User: How does a small helical binder grip a surface where arginines and aspartates mix with loops and a few exposed nonpolar side chains? The target is a cysteine methyltransferase from an unclassified Methylomonas, possibly one domain of it.

Target sequence: MTLFIDWQTLAHGPKTTIAVPVFDAGLHLVLRNDVITDASWCVSPPAAMNCPIHGIADQVAHYFAAPDRVDLHLKLLRQGSDYARSVWQQLLLIPAGTTLTYAELATKLGSGPRAVARACRDNPYAGLIPCHRVVAKTGVGGFMGQRSGPFVALKQRILVFESTQHSIAS

Starting 65-residue minibinder: SLEELAARIERIQKRFDKFLDYFMRRAMEADAAGDPEAYEMWEDIGDEFSDWSKPYMKKLRRLIQ

In silico complex, binder last:
């Protein structure tokens, strides 16, 4: 399953916020015209009346529902430091149903696990750039800026959903 | 123009990137030297710089939205 990102240097125009049901949760997208400028998890799925009909929302929902059979083409605003973007590029290479530790990813980048964790925390495109696929040596680690609580529980559920989809598709 | 302002904002980002890169290099050098106290200090400096600079850059980018 492949996400193709067309990185934009500008995102200008009217702001749109859409909520996309993904797994048993939601993904909140912020756009300017057709350029996504933010994506964040919501621990609960959005109510149907709060999910406007939108071509990008449908594509994102279909992408998560059929992870091994759908390519997704999106425009995202280029953000972050050079280092953070190098980390996010490596995250995009981690297949659904698999994980890396922070230390393993740091080794691939020639850097340290704390710097990797910082870049993962600073990911403006949660779900789309799969920072949830990076885990601590002894557990799932933090998620969405938290080390425990509902977002950490959500990370665990997302990894189970992705692993189940991968096993069924094989 | 909007493009000129965007270019100036990106140059500021590149300056901040150089500082962060320097802090990360000093942390990795301290780790290689077996100096965990210096390692943690450089990582703390990097974290604090990133936490300060990220919302500052976000505020600047609102000027071109």
């Amino acid at each position: 399953m492949t996400l193709f990102i067309d990185w934009q240097t500008l995102a200008h125009g009217p702001k749109t916020t859409i909520a996309v049901p993904v797994f048993d949760a939601g993904l909140h997208l912020v756009l300017r015209n057709d350029v996504i400028t933010d994506a964040s998890w919501c621990v609960s799925p959005p109510a149907a009346m709060n999910c406007p009909i939108h071509g990008i929302a449908d594509q994102v929902a279909h992408y998560f529902a059929a992870p091994d059979r759908v390519d997704l083409h999106l425009k995202l605003l280029r953000q972050g430091s050079d280092y953070a973007r190098s980390v996010w590029q490596q995250l995009l290479l981690i297949p659904a149903g698999t994980t890396l530790t922070y230390a393993e990813l740091a080794t691939k980048l020639g850097s340290g696990p704390r710097a990797v964790a910082r870049a993962c925390r600073d990911n403006p495109y949660a779900g789309l750039i799969p920072c949830h696929r990076v885990v601590a040596k002894t557990g799932v680690g933090g998620f969405m800026g938290q080390r425990s609580g509902p977002f950490v529980a959500l990370k665990q559920r997302i990894l189970v959903f992705e692993s189940t989809q991968h096993s069924i598709a094989s | 123009s909007l493009e000129e302002l965007a270019a100036r904002i990106e140059r500021i980002q590149k300056r901040f990137d150089k500082f962060l890169d320097y802090f990360m290099r000093r942390a990795m050098e301290a780790d290689a030297a077996g100096d965990p106290e210096a390692y943690e200090m450089w990582e703390d400096i990097g974290d604090e710089f990133s936490d300060w600079s990220k919302p500052y850059m976000k505020k600047l980018r609102r000027l071109i939205q």

Model: It has to complement the charges while covering the nonpolar patches. Initially, the binder's first helix runs past target Ser81, Asp82 and Tyr83, while its second presents carboxylates to target Arg114, Arg118 and Arg121. All structures and outcomes here are computed predictions, with no experimental measurement behind them.

User: What do K54H and R61Y do to the starting design?

Model: The modelled interface improves greatly, making this the running best, on which mutants are built. In the binder's second helix, His54 still lies against target Asp122 but lacks lysine's salt bridge, and Tyr61 meets target Gln79, whereas Arg61 had no stable partner. Binder Ser50 loses its hydrogen bond to Asp122, while binder Ile64 and Gln65 gain hydrogen bonds to target Ala11 and Thr37. Better anchoring of the C-terminus may explain the gain.

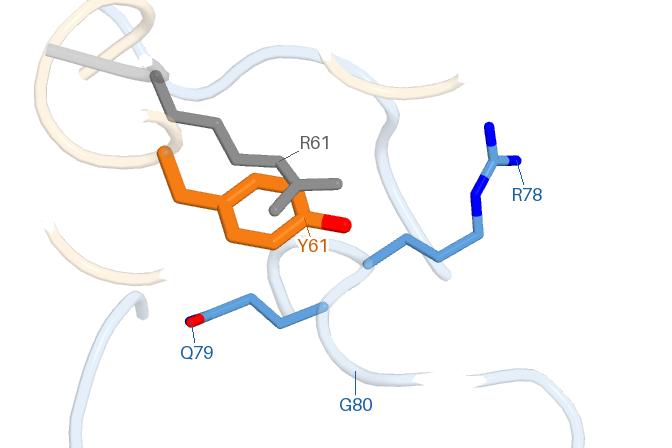
R61Y beside target Arg78, Gln79 and Gly80, with the old side chain gray, the new one orange and target residues blue. The close-ups each come from a single predicted structure, whose polar contacts are dashed; the description keeps to bonds found in a majority of the models.

User: What about D47E with Q65E?

Model: The modelled interface deteriorates. Binder Asp47 pairs with both target Arg114 and Arg118, but the longer glutamate keeps only the Arg114 salt bridge, suggesting that reach matters as well as charge. At the binder's tip, Glu65 gives up target Arg32 and the Thr37 hydrogen bond, gaining a backbone hydrogen bond with target His12.

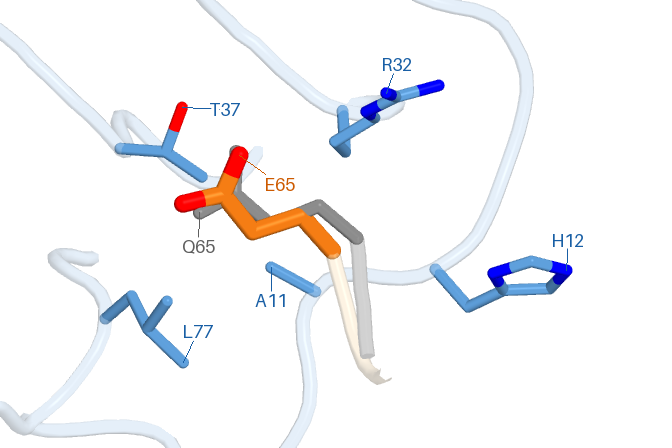
Q65E near target His12, Arg32, Thr37 and Leu77.

User: And Q13S with D47S?

Model: This pair makes the modelled interface deteriorate sharply, with no reliable binding pose predicted. Binder Gln13 had rested on target Gly80 and Ser81, and binder Asp47 had bridged two target arginines. Short, neutral serines plausibly fill neither role.

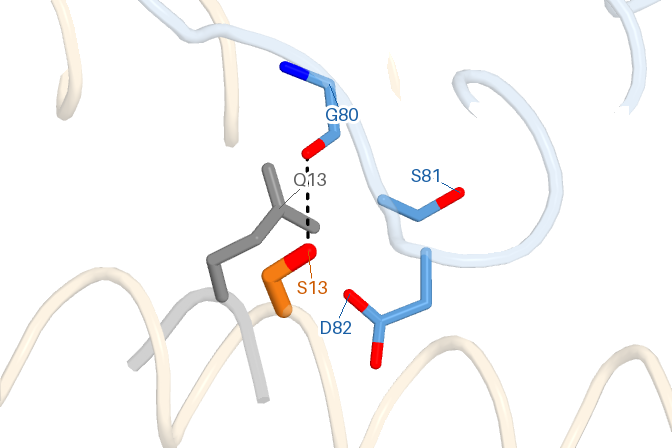
Q13S beside target Gly80, Ser81 and Asp82.

User: How does the mutant with E40D, D47P and Q65L fare?

Model: Its modelled interface deteriorates. Binder Asp40 preserves the salt bridge to target Arg114. Pro47 touches target Arg114, Ala115 and Arg118, but has no charge to pair and may strain the binder's helix. Binder Leu65 leaves target Arg32, Thr37 and Leu77 for Ala11. New packing along the first helix apparently fails to compensate.

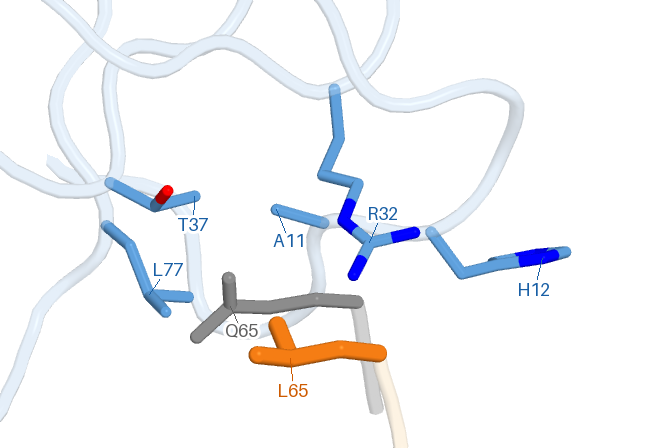
Q65L among target Ala11, Arg32, Thr37 and Leu77.

User: What happens with E10S, M28W and E40R?

Model: The modelled interface deteriorates severely, and the binder cannot be placed with confidence. The changes remove the acids that paired with target Arg78 and Arg114, putting a positive charge near the latter. Tryptophan may also crowd target Ser111 and Gly112, where the binder's flexible Met28 sat. Any of these could contribute.

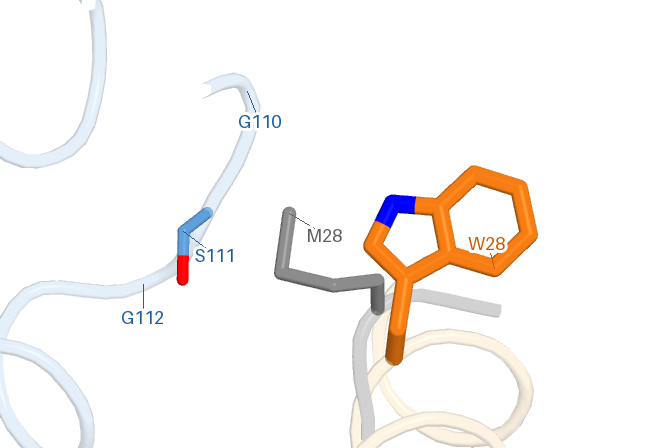
M28W beside target Gly110, Ser111 and Gly112.

User: What about M24L and D51E?

Model: Here the modelled interface deteriorates. Binder Leu24 keeps methionine's contact with target Tyr83 but no longer reaches Ala115. Binder Glu51 only grazes target Arg121, with which aspartate formed a salt bridge, so the extra methylene may misplace the charge.

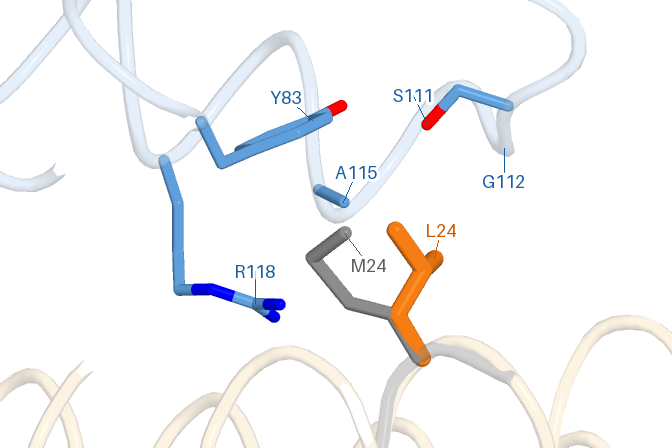
M24L near target Tyr83, Ala115 and Arg118.

User: And K14Q plus Q65H?

Model: The modelled interface deteriorates with these. Neutral Gln14 in the binder's first helix avoids lysine's repulsion from target Arg85 but forfeits its salt bridge to Asp82. Binder His65 makes backbone hydrogen bonds with target Ala11 and Arg32 while losing the bond to Thr37. The new bonds seem not to repay the losses.

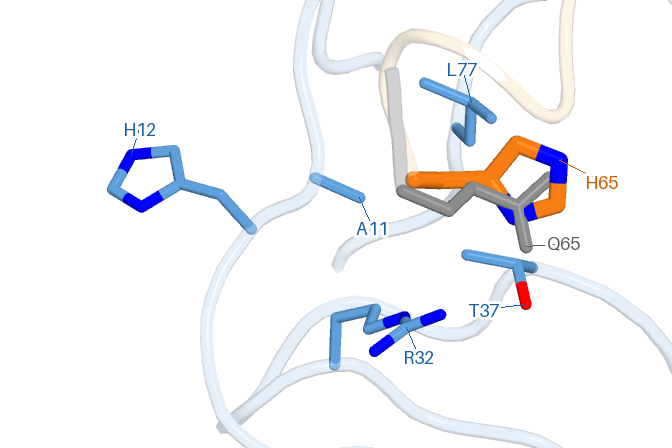
Q65H among target Ala11, Arg32, Thr37 and Leu77.

User: What comes of E43L with D44N?

Model: The result is a deterioration of the modelled interface. Binder Leu43 stays against target Arg114 but cannot form glutamate's salt bridge to Arg118, and binder Asn44 turns a salt bridge with Arg114 into a hydrogen bond. Removing both charges probably weakens the predicted attraction to this basic helix.

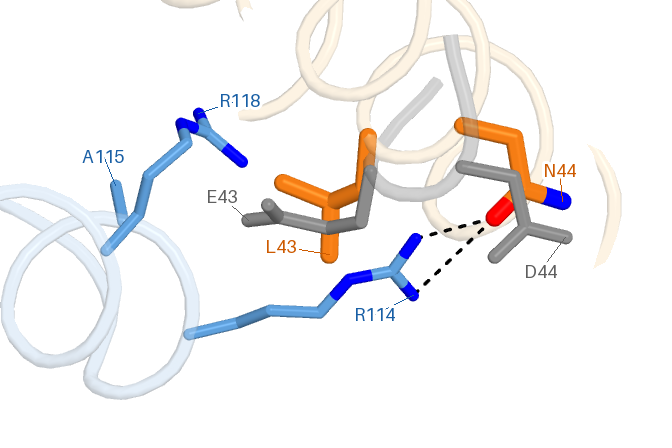
E43L and D44N facing target Arg114, Ala115 and Arg118.

User: How about D21H, M24L and Y61L?

Model: The modelled interface improves, and this mutant becomes the running best. Binder His21 settles against target Tyr83, whereas Asp21 had no lasting contact. Binder Leu24 also touches that ring, and Leu61 stays on target Gln79. Elsewhere, binder Ser50 gains a hydrogen bond to target Arg118, while binder Lys14 and Glu43 lose their salt bridges. Fuller coverage of the tyrosine may help, though no change is isolated and M24L also appears in an earlier loss.

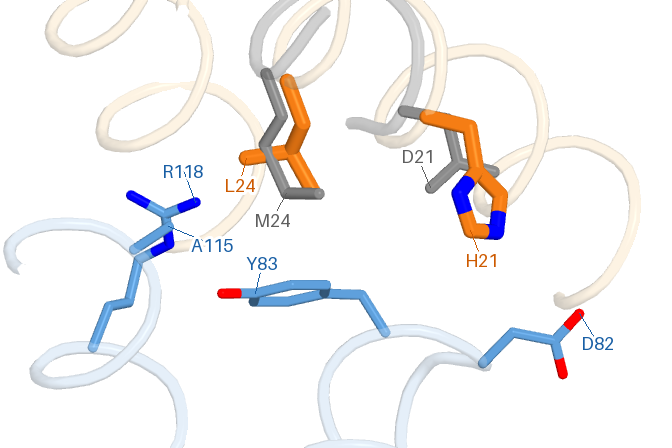
M24L and D21H near target Asp82, Tyr83 and Ala115.

User: What do K14A, D51E and L61Y give?

Model: They make the modelled interface deteriorate. Binder position 14 has no regular partner before or after, and Tyr61 meets target Gln79 as leucine did. The clearest loss is the salt bridge from binder Asp51 to target Arg121, again suggesting that glutamate fits poorly there.

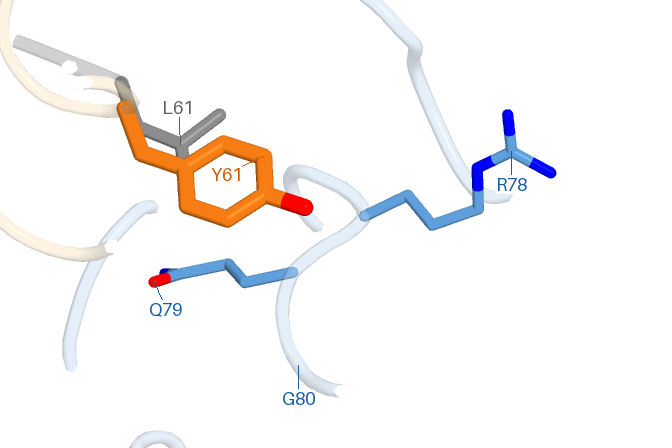
L61Y beside target Arg78, Gln79 and Gly80.

User: And Q13N, D17Y and G46D?

Model: The modelled interface deteriorates greatly, leaving no dependable pose. Binder Asp17 had nestled against target Ser81 and hydrogen-bonded to the backbone of Asp82, a spot that may not accommodate tyrosine. Binder Gln13 and Gly46 had only brushed the target, but their replacements could also matter.

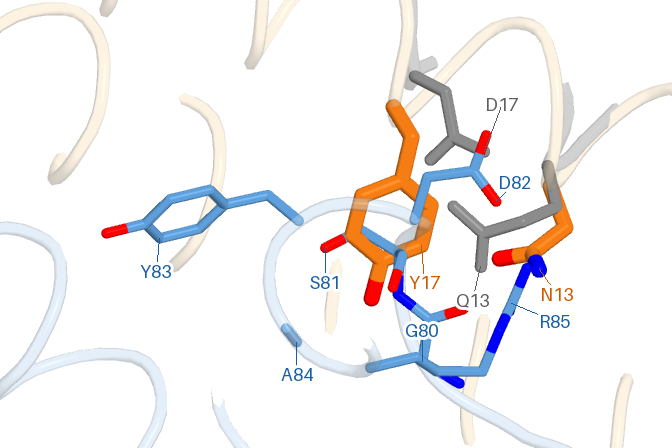
D17Y and Q13N, overlaid on the earlier design's pose, near target Gly80, Ser81 and Asp82.

User: What about L2M, D17R and Q65L?

Model: A large deterioration of the modelled interface follows, with no trustworthy placement. Arginine at binder position 17 might seem suited to target Asp82, but its side chain cannot accept a backbone hydrogen bond as aspartate can. The other changes may disturb the binder's ends, which had touched target His12 and the patch around Thr37.

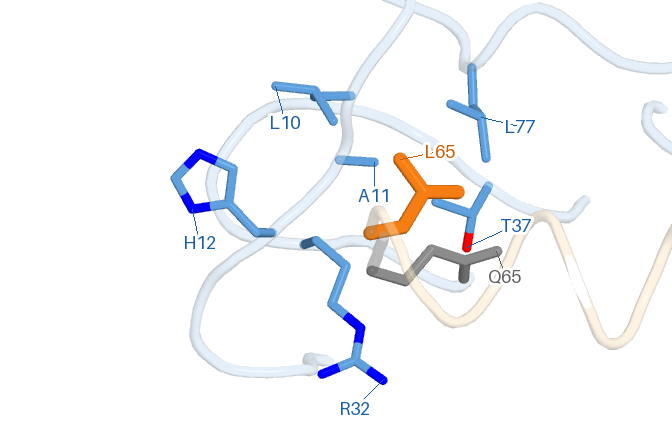
Q65L, overlaid on the earlier design's pose, near target Arg32, Thr37 and Leu77.

User: How do H54Y, I64T and Q65D compare?

Model: The modelled interface is essentially unchanged, so the running best stays. Binder Tyr54 adds a hydrogen bond to the backbone of target Asp122, while binder Thr64 loses the backbone bond to target Ala11. Binder Asp65 trades packing on target Thr37 and Leu77 for a salt bridge with Arg32. Gains and losses appear to cancel.

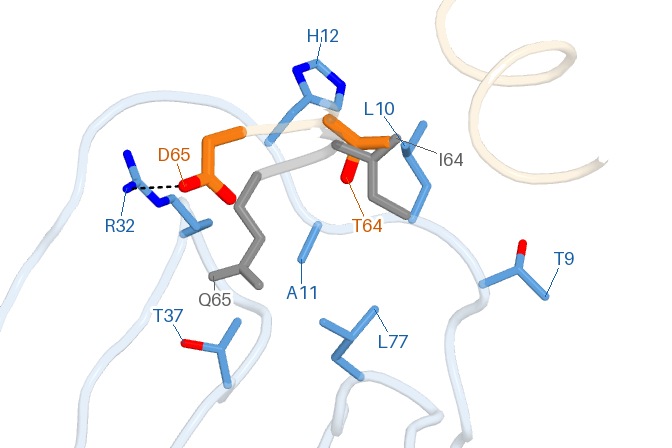
Q65D and I64T near target Leu10, Ala11, Arg32 and Thr37.

User: And R11E with L61Y?

Model: The modelled interface deteriorates markedly, which the contacts do not explain. Neither residue at binder position 11 engages the target steadily, and binder Tyr61 retains leucine's contact with target Gln79.

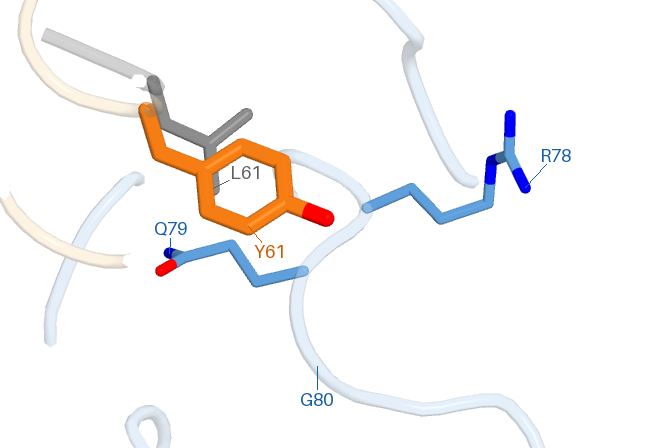
L61Y near target Arg78, Gln79 and Gly80.

User: What is the effect of E3W, L24F and H54N?

Model: Together they make the modelled interface deteriorate steeply. Binder Phe24 leaves target Tyr83 for Ser111, Gly112 and Ala115, and binder Met28 loses Ser111, as though the larger ring displaces it. Binder Trp3 touches target Thr9 as well as Leu10, and binder Asn54 swaps packing on target Asp122 for a hydrogen bond. Uncovering the tyrosine is one plausible cost.

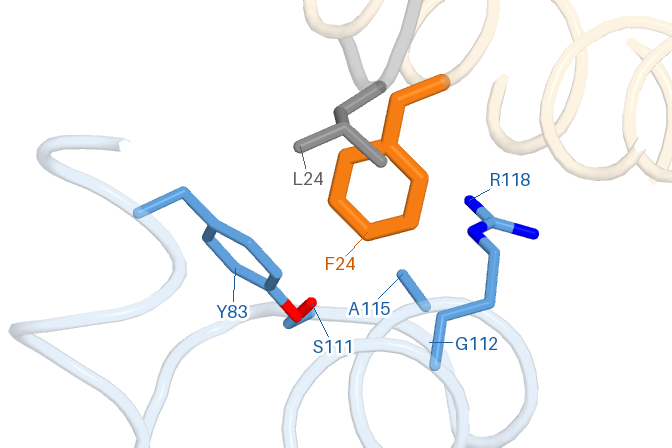
L24F among target Tyr83, Ser111, Gly112 and Ala115.

User: What about E43L with G46F?

Model: The modelled interface improves, and both changes join the running best. Where binder Gly46 hardly reached target Arg118, phenylalanine lies against target Tyr83 and Ala115, plausibly filling a nonpolar gap. Binder Leu43 keeps the contact with target Arg114, and binder Asp51 switches from target Arg121 to Arg118. Unlike the earlier E43L mutant, this one retains binder Asp44, though the two changes cannot be credited separately.

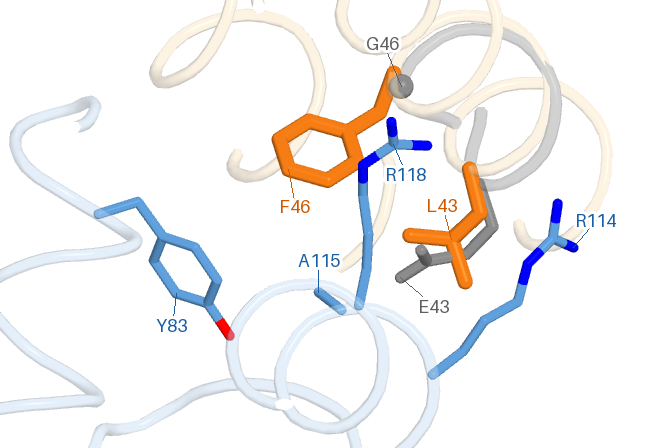
E43L and G46F facing target Tyr83, Arg114, Ala115 and Arg118.

User: And L2H, D17H and D47Y?

Model: The modelled interface deteriorates drastically, and no convincing pose emerges. Binder Leu2 had covered target Leu10 and His12. The mutant also removes the carboxylates that engaged the target's Asp82 backbone, Arg114 and Arg118, so several anchors probably fail together.

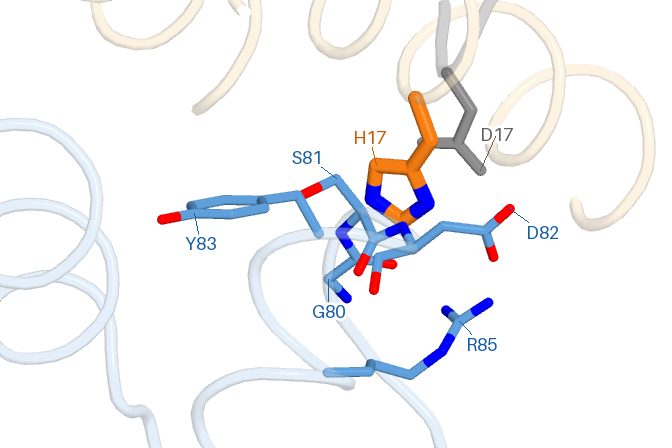
D17H, overlaid on the earlier design's pose, beside target Ser81, Asp82 and Tyr83.

User: How does A6S with D17E fare?

Model: Its modelled interface deteriorates sharply. Binder Glu17 keeps aspartate's contacts, but binder Ser6 loses alanine's contact with target Leu10. Binder Leu2 also leaves target Leu10 and His12, and binder His54 leaves target Asp122. Polar serine may suit the leucine poorly, or the longer glutamate may shift the binder.

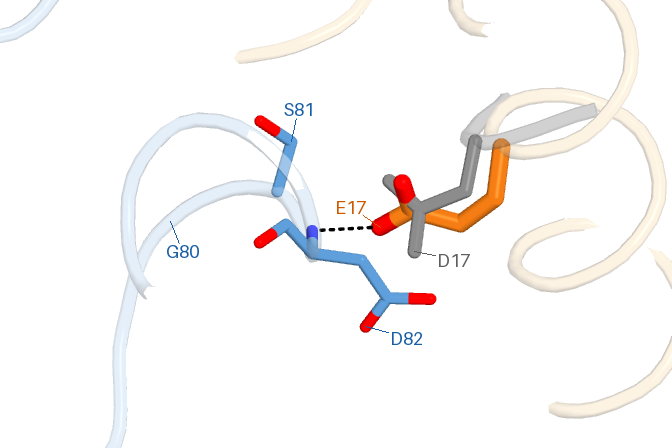
D17E beside target Gly80, Ser81 and Asp82.

User: What about A6E and D17I?

Model: Again the modelled interface deteriorates greatly, this time without a reliable pose. Glutamate puts a charge where binder Ala6 met target Leu10, and isoleucine's side chain cannot hydrogen-bond to the backbone of target Asp82. Either mismatch could be responsible.

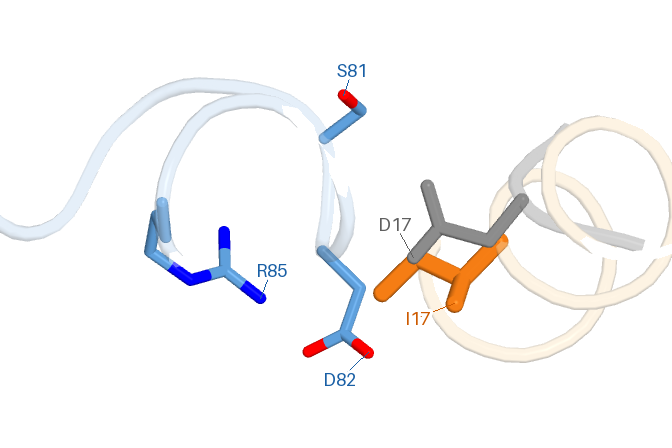
D17I near target Ser81, Asp82 and Arg85.

User: Which design is best overall?

Model: The one carrying D21H, M24L, E43L, G46F, K54H and R61L relative to the start. Its modelled interface improves greatly on the original and is predicted with confidence.

Final sequence: SLEELAARIERIQKRFDKFLHYFLRRAMEADAAGDPEAYEMWLDIFDEFSDWSHPYMKKLLRLIQ

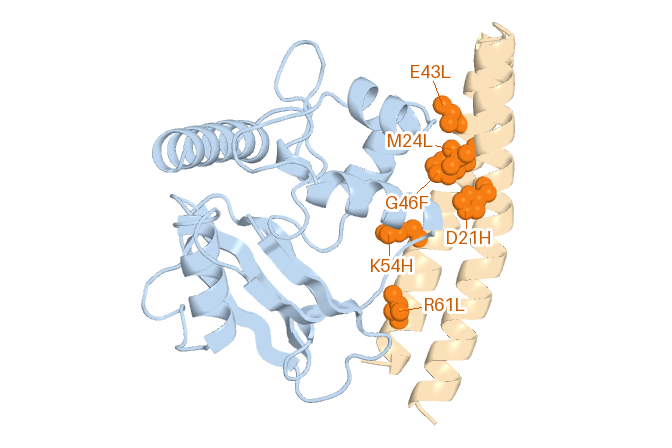
The whole final complex, with the target pale blue, the binder pale orange and side chains that differ from the start as orange spheres.

User: So what does this target want from a binder?

Model: The predictions favor acidic anchors around a nonpolar centre. Binder Glu40, Asp44, Asp47 and Asp51 pair with target Arg114 and Arg118, while binder Asp17 bonds to the backbone of target Asp82 despite their like charges. Between these anchors, binder Leu24 and Phe46 cover target Tyr83, with Met28 and Leu43 packing nearby.

Further along, binder His54 and Leu61 rest on target Asp122 and Gln79. The binder's nonpolar Leu2, Ala6 and Ile64 gather around target Leu10, and its Gln65 lies against target Arg32, Thr37 and Leu77.

Since every mutant combines changes, preferences at single positions remain inferences. On the binder, the predictions favor keeping short aspartates at 17, 47 and 51, where even glutamate accompanies losses. They also favor avoiding charge reversal at 40, large aromatic rings at 24 and 28, and polar side chains at 6.